# Mutating a nanobody against a Lysobacter TonB domain protein

The target is a TonB C-terminal domain-containing protein from Lysobacter.

Target sequence: MKTLLLCSTLLACNAAIAAPDFDARITAAKAAVATRPGFIYDTAMVPAIHHALVPCVPKGNDPARGGDFVLVADVDRSGRASNIDVRPASPLARCFARTFAALTLRPPPLVPGQARYPVVVEMLTKP

Starting nanobody, numbered sequentially along the chain: EVQLVESGGGLVQPGGSLRLSCAASGSIFSIYTMAWYRQAPGKGRELVAGIASSGSTYYADSVKGRFTISRDNAKNTLYLQMNSLRPEDTAVYYCAFVLRVRIGQPPPQYWGQGTLVTVSS

In silico complex, binder last:
């Protein structure tokens, strides 16, 4: 059995489906920020991001130990986040995903026919 | 500590040009966004132009085609070239930098002191 056909093709099909979904969401969110309303919305989100991160860093712990991560989410008209995914899914990233999910964000700049607005949060934990 | 200092404001006739600069000093590590805002007397502060972390640029509709935002990363300096100035462009212009969120740091938003632009005949 050629490893390429049996495992690689099936894993590549499954991995390609899963991987483009996360990377495709990053691309879509970056395109949304590339508009004037998206730039304003993304910039205005920074205080909420900071607020959501604070409870995820226990006192006395090294905050850099968690490492960098990326969060993607969809935000609806009411400012509620859904379909949240983080990579890598460290304990810090999973905590932030929960506190981020609990936020009520500003209504995003949806265009006609758009029900959900893609967002990306790139978290840098090192100096 | 990041400090932002604007310069290049002044009095100019309608149709004239000015170039604003915003020099950033201190430990600037990871800039997320940079922008120019303005505040006319008795009005709220509004976005004039911005640069995202991707390098994409944005403009208020009222300034498109007349203003150009740019940056010099080597000098940590933000620019606003303002052409075809109109009396309604009269305002105090502020630069703003937003750094990427860092664990254990205060909210990473910094403002300059502002520079006055007056467009009057």
């Amino acid at each position: 059995m050629k490893t390429l056909l049996l495992c690689s093709t099936l894993l590549a099909c499954n991995a390609a489906i899963a991987a483009p979904d996360f990377d495709a969401r990053i691309t879509a969110a970056k395109a949304a920020v590339a508009t004037r309303p998206g730039f304003i919305y993304d910039t205005a989100m920074v205080p909420a991001i900071h607020h959501a991160l604070v409870p995820c860093v226990p006192k006395g712990n090294d905050p850099a130990r968690g490492g960098d991560f990326v969060l993607v989410a969809d935000v609806d008209r009411s400012g509620r986040a859904s379909n949240i995914d983080v990579r890598p899914a460290s304990p810090l990233a999973r905590c932030f995903a929960r506190t981020f999910a609990a936020l009520t964000l500003r209504p995003p700049p949806l265009v006609p026919g758009q029900a959900r607005y893609p967002v990306v949060v790139e978290m840098l934990t090192k100096p | 500590e990041v400090q932002l200092v604007e310069s290049g404001g002044g009095l100019v006739q309608p149709g004239g040009s000015l170039r604003l600069s915003c020099a950033a000093s201190g430990s600037i590590f990871s800039i997320y966004t940079m922008a120019w805002y303005r505040q006319a007397p008795g009005k709220g502060r509004e976005l004039v132009a911005g640069i995202a972390s991707s390098g994409s640029t944005y403009y208020a509709d009222s300034v498109k085609g007349r203003f150009t935002i740019s940056r010099d990363n080597a000098k940590n300096t933000l620019y606003l070239q303002m052409n075809s100035l109109r009396p309604e462009d009269t305002a105090v212009y502020y630069c703003a930098f937003v750094l990427r969120v860092r664990i254990g740091q205060p909210p990473p938003q910094y403002w300059g002191q502002g520079t006055l632009v007056t467009v009057s005949s």

Every structure and outcome here is a computed prediction, and none has been checked by experiment.

## Y32->R + Y58->R + R102->N

The binder's Y32 hydrogen-bonds to target D42, Y58 lies against target A34, T35, R36 and F39, and R102 grazes target P127. The mutant is a poorer predicted binder, with no reliable placement on the target. Losing the broad aromatic contact of Y58 is one plausible cause.

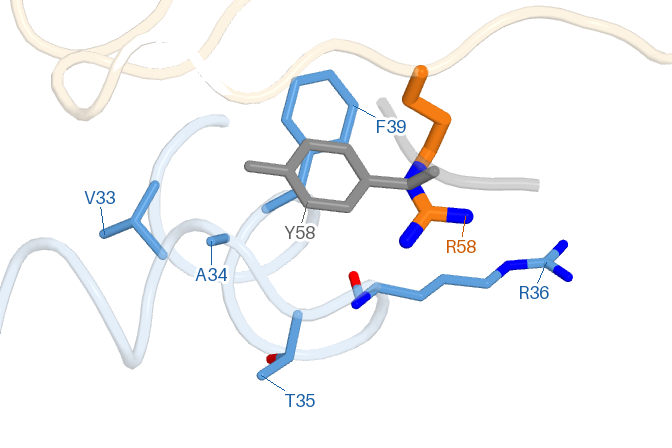
Y58->R near target A34, T35, R36 and F39, with the old side chain gray, the new one orange and target residues blue. Throughout, dashed lines are the polar contacts of just the one model drawn; only those that persist from model to model count as bonds in the text.

## A35->L + I51->V

Binder A35 rests on target F39, which I51 only brushes. The pair is expected to reduce affinity. No clear binding mode emerges, perhaps because leucine needs more room than F39 leaves.

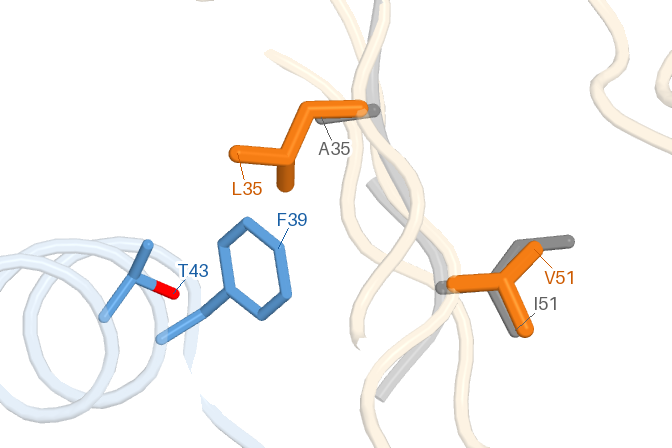
A35->L + I51->V, overlaid on the earlier pose beside target F39 and T43.

## F29->Y + G104->Y

In the binder, F29 of CDR1 skims target P127, while G104 of CDR3 has no lasting contact. These mutations are predicted to be beneficial, and the mutant becomes the working design.

Y29 hydrogen-bonds to target D62 and touches P63, while Y104 meets target V54. The binder shifts, bringing T33 against target T43 and S56 against target K30, while losing contacts that include the bond from Y32 to target D42. Either tyrosine could favor this arrangement.

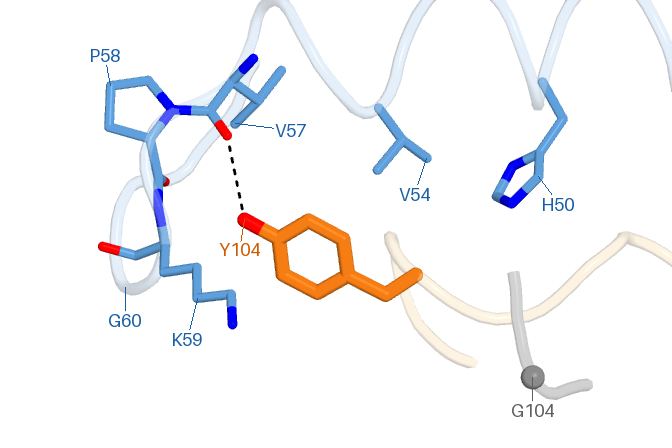
G104->Y near target H50, V54 and V57 to G60, with the old binder overlaid on the new pose.

## T33->A

T33 in CDR1 now sits against target T43. Trimming it to alanine is predicted to be deleterious and leaves the complex uncertain. A lone methyl group probably cannot fill the space against this helix.

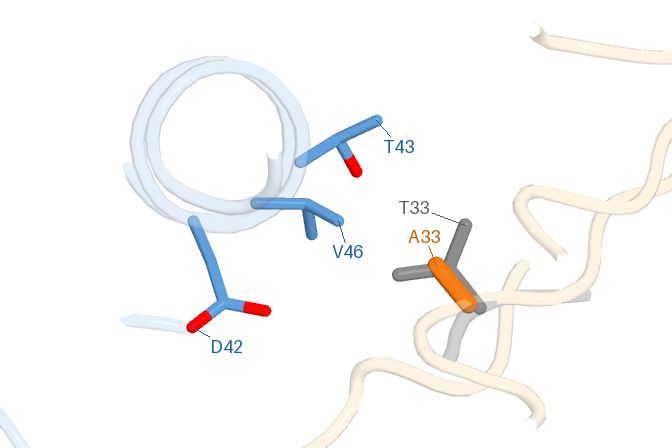
T33->A beside target D42, T43 and V46.

## T33->Q + G50->W

Binder T33 contacts target T43, and G50 lies just within reach of target F39. This mutant is a much poorer predicted binder. It finds no convincing position, suggesting that one or both larger side chains crowd the helix.

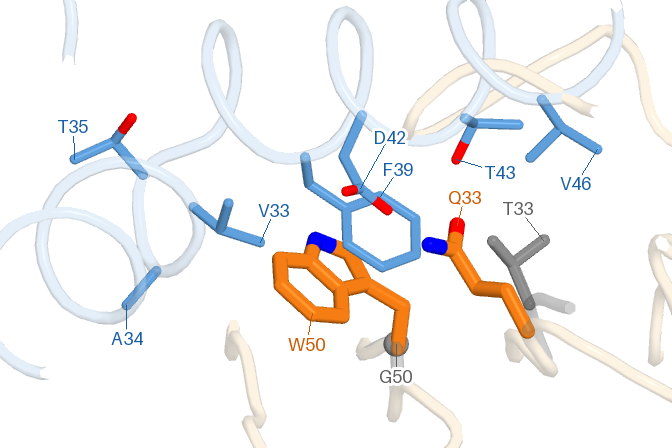
T33->Q + G50->W, overlaid on the earlier pose near target F39, D42 and T43.

## R100->P + P106->G

In CDR3, R100 leans on and hydrogen-bonds to target H50, which P106 grazes. The changes are expected to reduce affinity, and the new contacts are unresolved. Proline cannot donate arginine's hydrogen bond, and relocating a rigid residue may also reshape the loop.

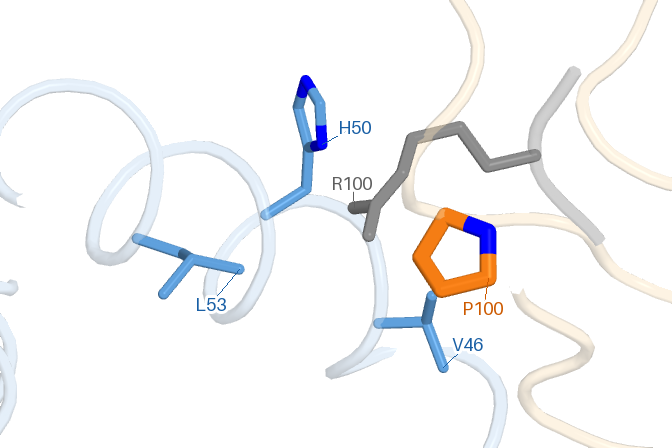
R100->P, overlaid on the earlier pose near target V46, H50 and L53.

## I103->M

I103 in CDR3 touches target V57 and P63. Methionine is predicted to be neutral, so isoleucine stays. The new side chain also reaches target L53, but the cost of ordering a flexible chain may offset that gain.

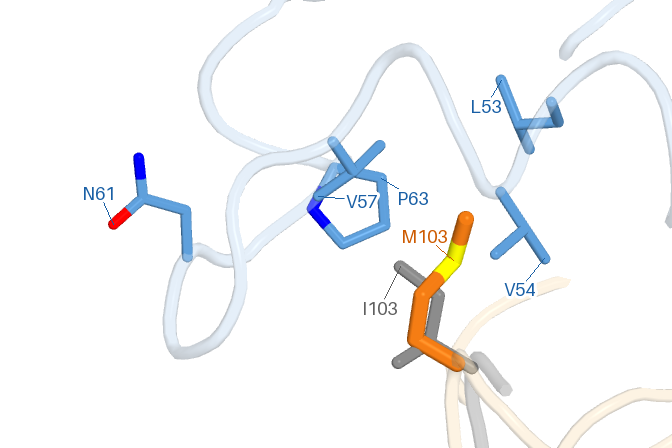
I103->M among target L53, V54, V57 and P63.

## Y29->I

Binder Y29 bonds to target D62 and rests on P63. Isoleucine makes a poorer predicted binder. It holds no persistent contact, and binder R100 loses its packing against target H50. The shorter side chain, lacking a hydroxyl, probably cannot bridge to this target loop.

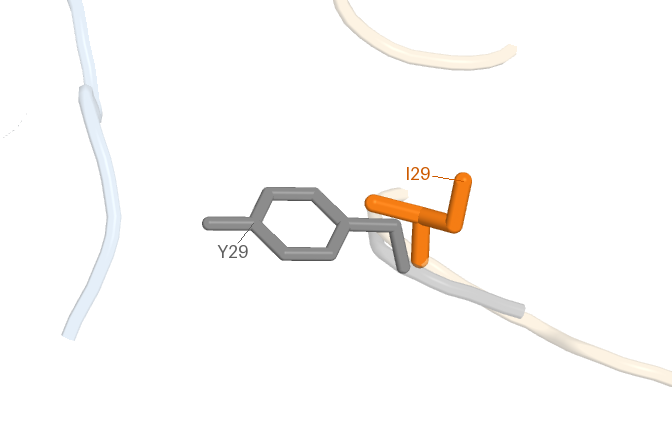
Y29->I, with the old binder overlaid on the new pose and no target residue near enough to draw.

## A52->G

A52 in CDR2 presses against target F39 and D42. Removing its methyl group is expected to enhance affinity, and G52 joins the working design. Glycine only brushes target V33, F39 and D42, so the contacts do not explain the gain, though relief of crowding might.

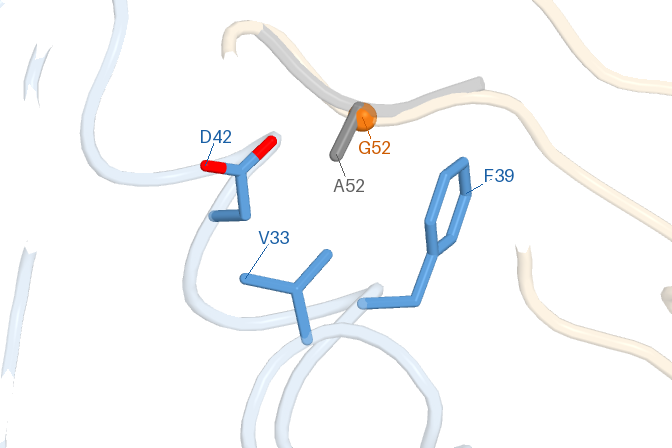
A52->G beside target V33, F39 and D42.

## Y32->G + S53->V + S56->A

Binder Y32 covers target V46, S53 hydrogen-bonds to target D42, and S56 bonds to the backbone of target K30. The combination is predicted to be strongly deleterious.

G32 scarcely reaches V46, and the serine hydroxyl bonds vanish. The binder shifts: V53 gains contacts with target I49, V121 and E122, but CDR3 loses bonds to target H50 and packing on V54. The new contacts apparently cannot repay those losses.

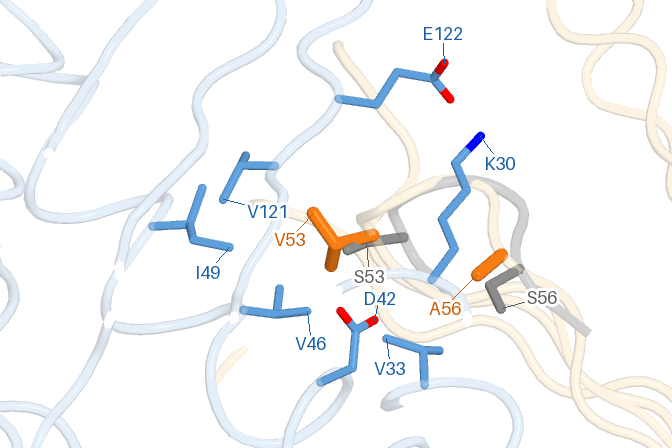
S53->V and S56->A near target K30, V33, D42, I49, V121 and E122.

## S56->R + Y58->A

Binder S56 nestles against target K30 and V33, while Y58 spans target A34 to R36 and F39. A large drop in affinity is expected, and no dependable complex forms in the model. Alanine removes the ring, and arginine may be repelled by target K30. Either could be responsible.

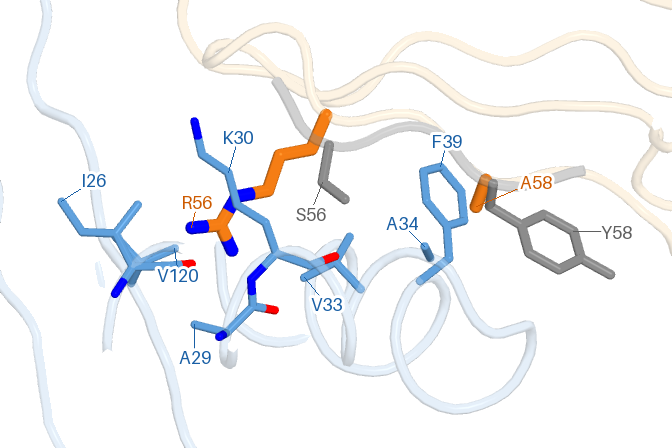
S56->R + Y58->A, overlaid on the earlier pose near target K30, V33, A34 and F39.

## R100->Q

Binder R100 both lies against and hydrogen-bonds to target H50. Glutamine gives a better predicted binder and is carried forward. It keeps the bond without the packing, and binder I103 settles against target P63. A shorter, uncharged partner for H50 may let the loop sit more comfortably.

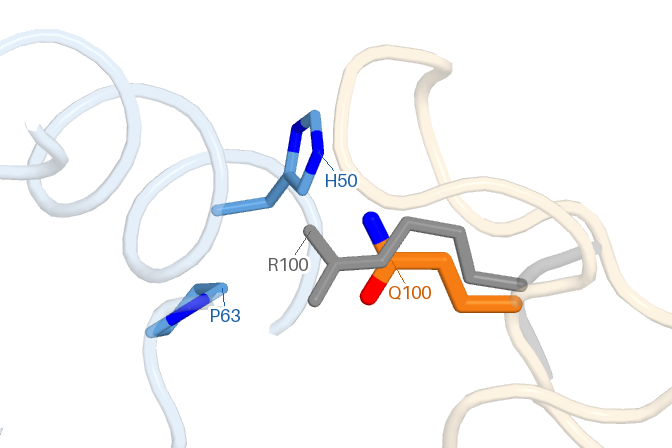
R100->Q with target H50 and P63.

## Y32->R + Q105->D

Binder Y32 contacts target V46, and the backbone of Q105 bonds to target H50. The pair is predicted to be beneficial, and both enter the working design.

The new residues preserve those interactions, while another backbone bond to H50 passes from binder I103 to Y104. Such similar contacts leave the gain unexplained. Y32->R also appears in the first mutant, a reminder that a group's outcome says little about each member.

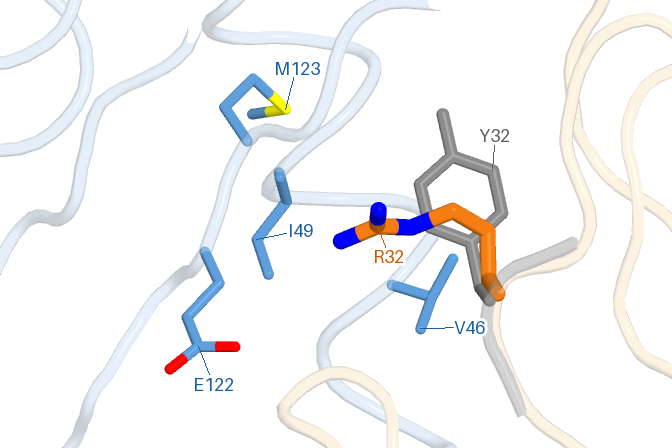
Y32->R near target V46, I49, E122 and M123.

## I51->F + S56->N

In CDR2, I51 skims target F39, and S56 touches target K30 and V33 while bonding to the K30 backbone. These mutations are expected to reduce affinity. N56 keeps the bond but no longer lies against K30, F51 remains peripheral, and binder T33 parts from target T43. Added bulk may disturb the close fit.

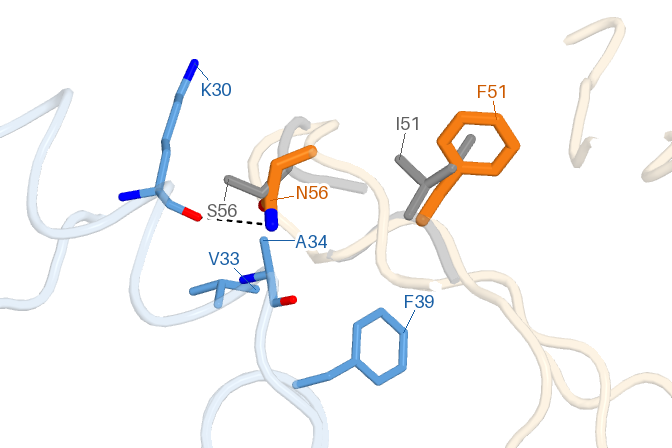
I51->F + S56->N near target K30, V33, A34 and F39.

## Y58->D + D105->L + P107->L

Binder Y58 covers target A34 to R36 and F39, D105 bonds through its backbone to target H50, and P107 rests on target V46 and H50. The result is a far poorer predicted binder whose position cannot be established. Disturbing CDR2 and CDR3 together may loosen both ends of the interface.

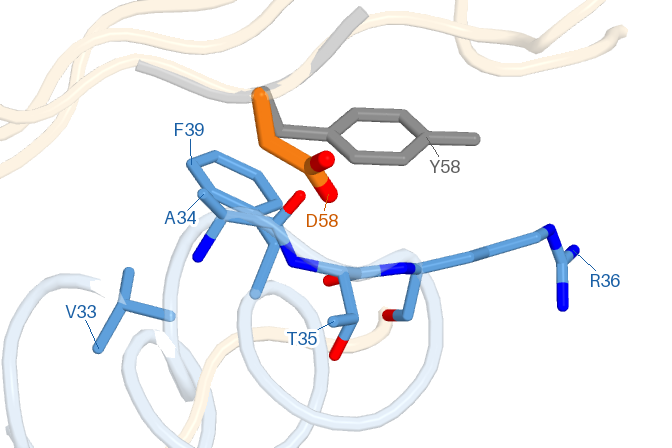
Y58->D, overlaid on the earlier pose near target A34, T35, R36 and F39.

## S53->T

Binder S53 bonds to target D42 through both backbone and side chain. Threonine is expected to leave affinity about unchanged and is not adopted here. It adds packing against D42 and retains the bonds, which probably matter more than the extra methyl.

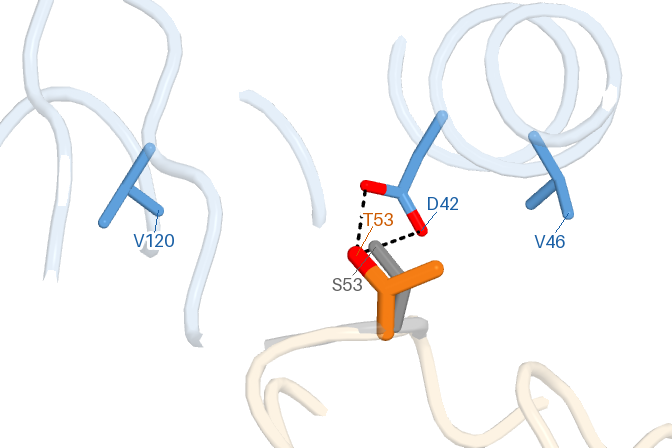
S53->T beside target D42, V46 and V120.

## A35->P + G50->N + I51->M

Binder A35 sits against target F39, with G50 and I51 at the fringe of that contact. The trio is predicted to be severely deleterious, leaving no trustworthy pose. Proline may distort the binder's strand, and asparagine may intrude on the space for F39.

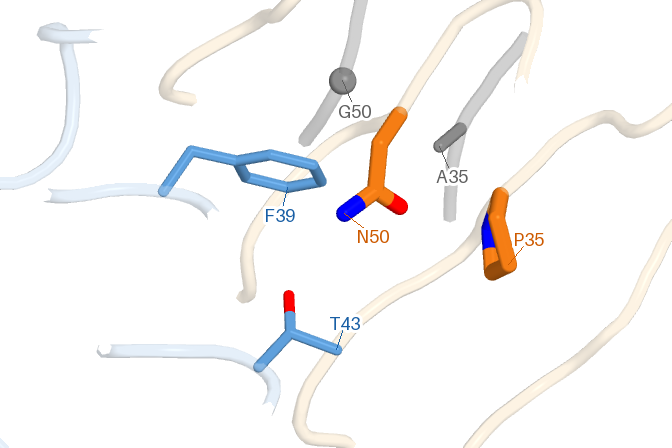
A35->P and G50->N beside target F39 and T43.

## S53->T + T57->L + I103->F

Binder S53 bonds to target D42, T57 grazes target A34, and I103 meets target V57 and P63. The mutant is expected to enhance affinity and becomes the working design.

T53 keeps the bonds, L57 remains marginal, and F103 spreads across target L53, V54, V57 and P63. Since S53->T alone is predicted to be neutral, the ring's fit to this hydrophobic patch is an attractive explanation, but its effect cannot be separated from the others.

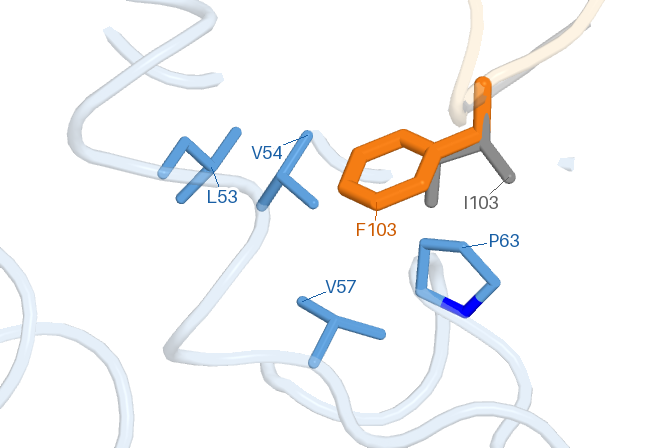
I103->F among target L53, V54, V57 and P63.

## What this target wants from a binder

The best design carries F29->Y + Y32->R + A52->G + S53->T + T57->L + R100->Q + I103->F + G104->Y + Q105->D. It is a far better predicted binder than the start, with a confidently modelled interface.

Final sequence: EVQLVESGGGLVQPGGSLRLSCAASGSIYSIRTMAWYRQAPGKGRELVAGIGTSGSLYYADSVKGRFTISRDNAKNTLYLQMNSLRPEDTAVYYCAFVLQVRFYDPPPQYWGQGTLVTVSS

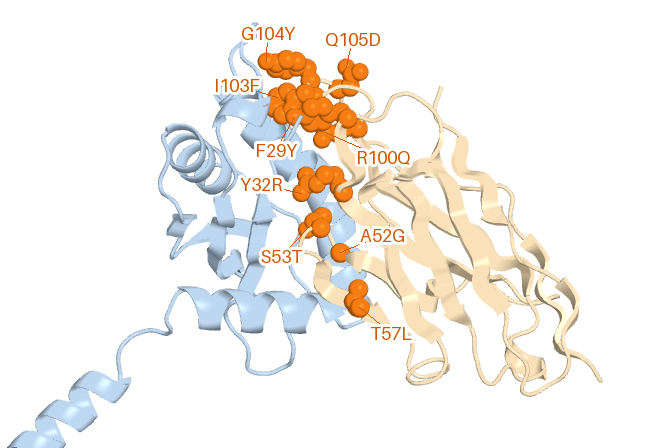
The final complex, with the target pale blue, the binder pale orange and side chains that differ from the start as orange spheres.

The predictions favor aromatic side chains at both ends of the interface: binder Y58 over target A34 to R36 and F39, and binder F103 and Y104 around target L53, V54, V57 and the adjoining loop. Tyrosine is also preferred to isoleucine at binder position 29, although it is not among the final contacts.

Polar groups secure the fit. Small hydroxyl side chains at binder positions 53 and 56 suit target D42 and the K30 backbone, while binder Q100 and the backbone of Y104 and D105 engage target H50. Binder R32, V98 and P107 surround target V46.

Near target F39 and T43, the predictions favor compact binder residues: T33, A35, G50 and G52. They argue against shrinking T33 and, on the evidence of combined mutations, against adding bulk here, replacing Y58, removing the CDR2 hydroxyls or putting proline at position 35 or 100.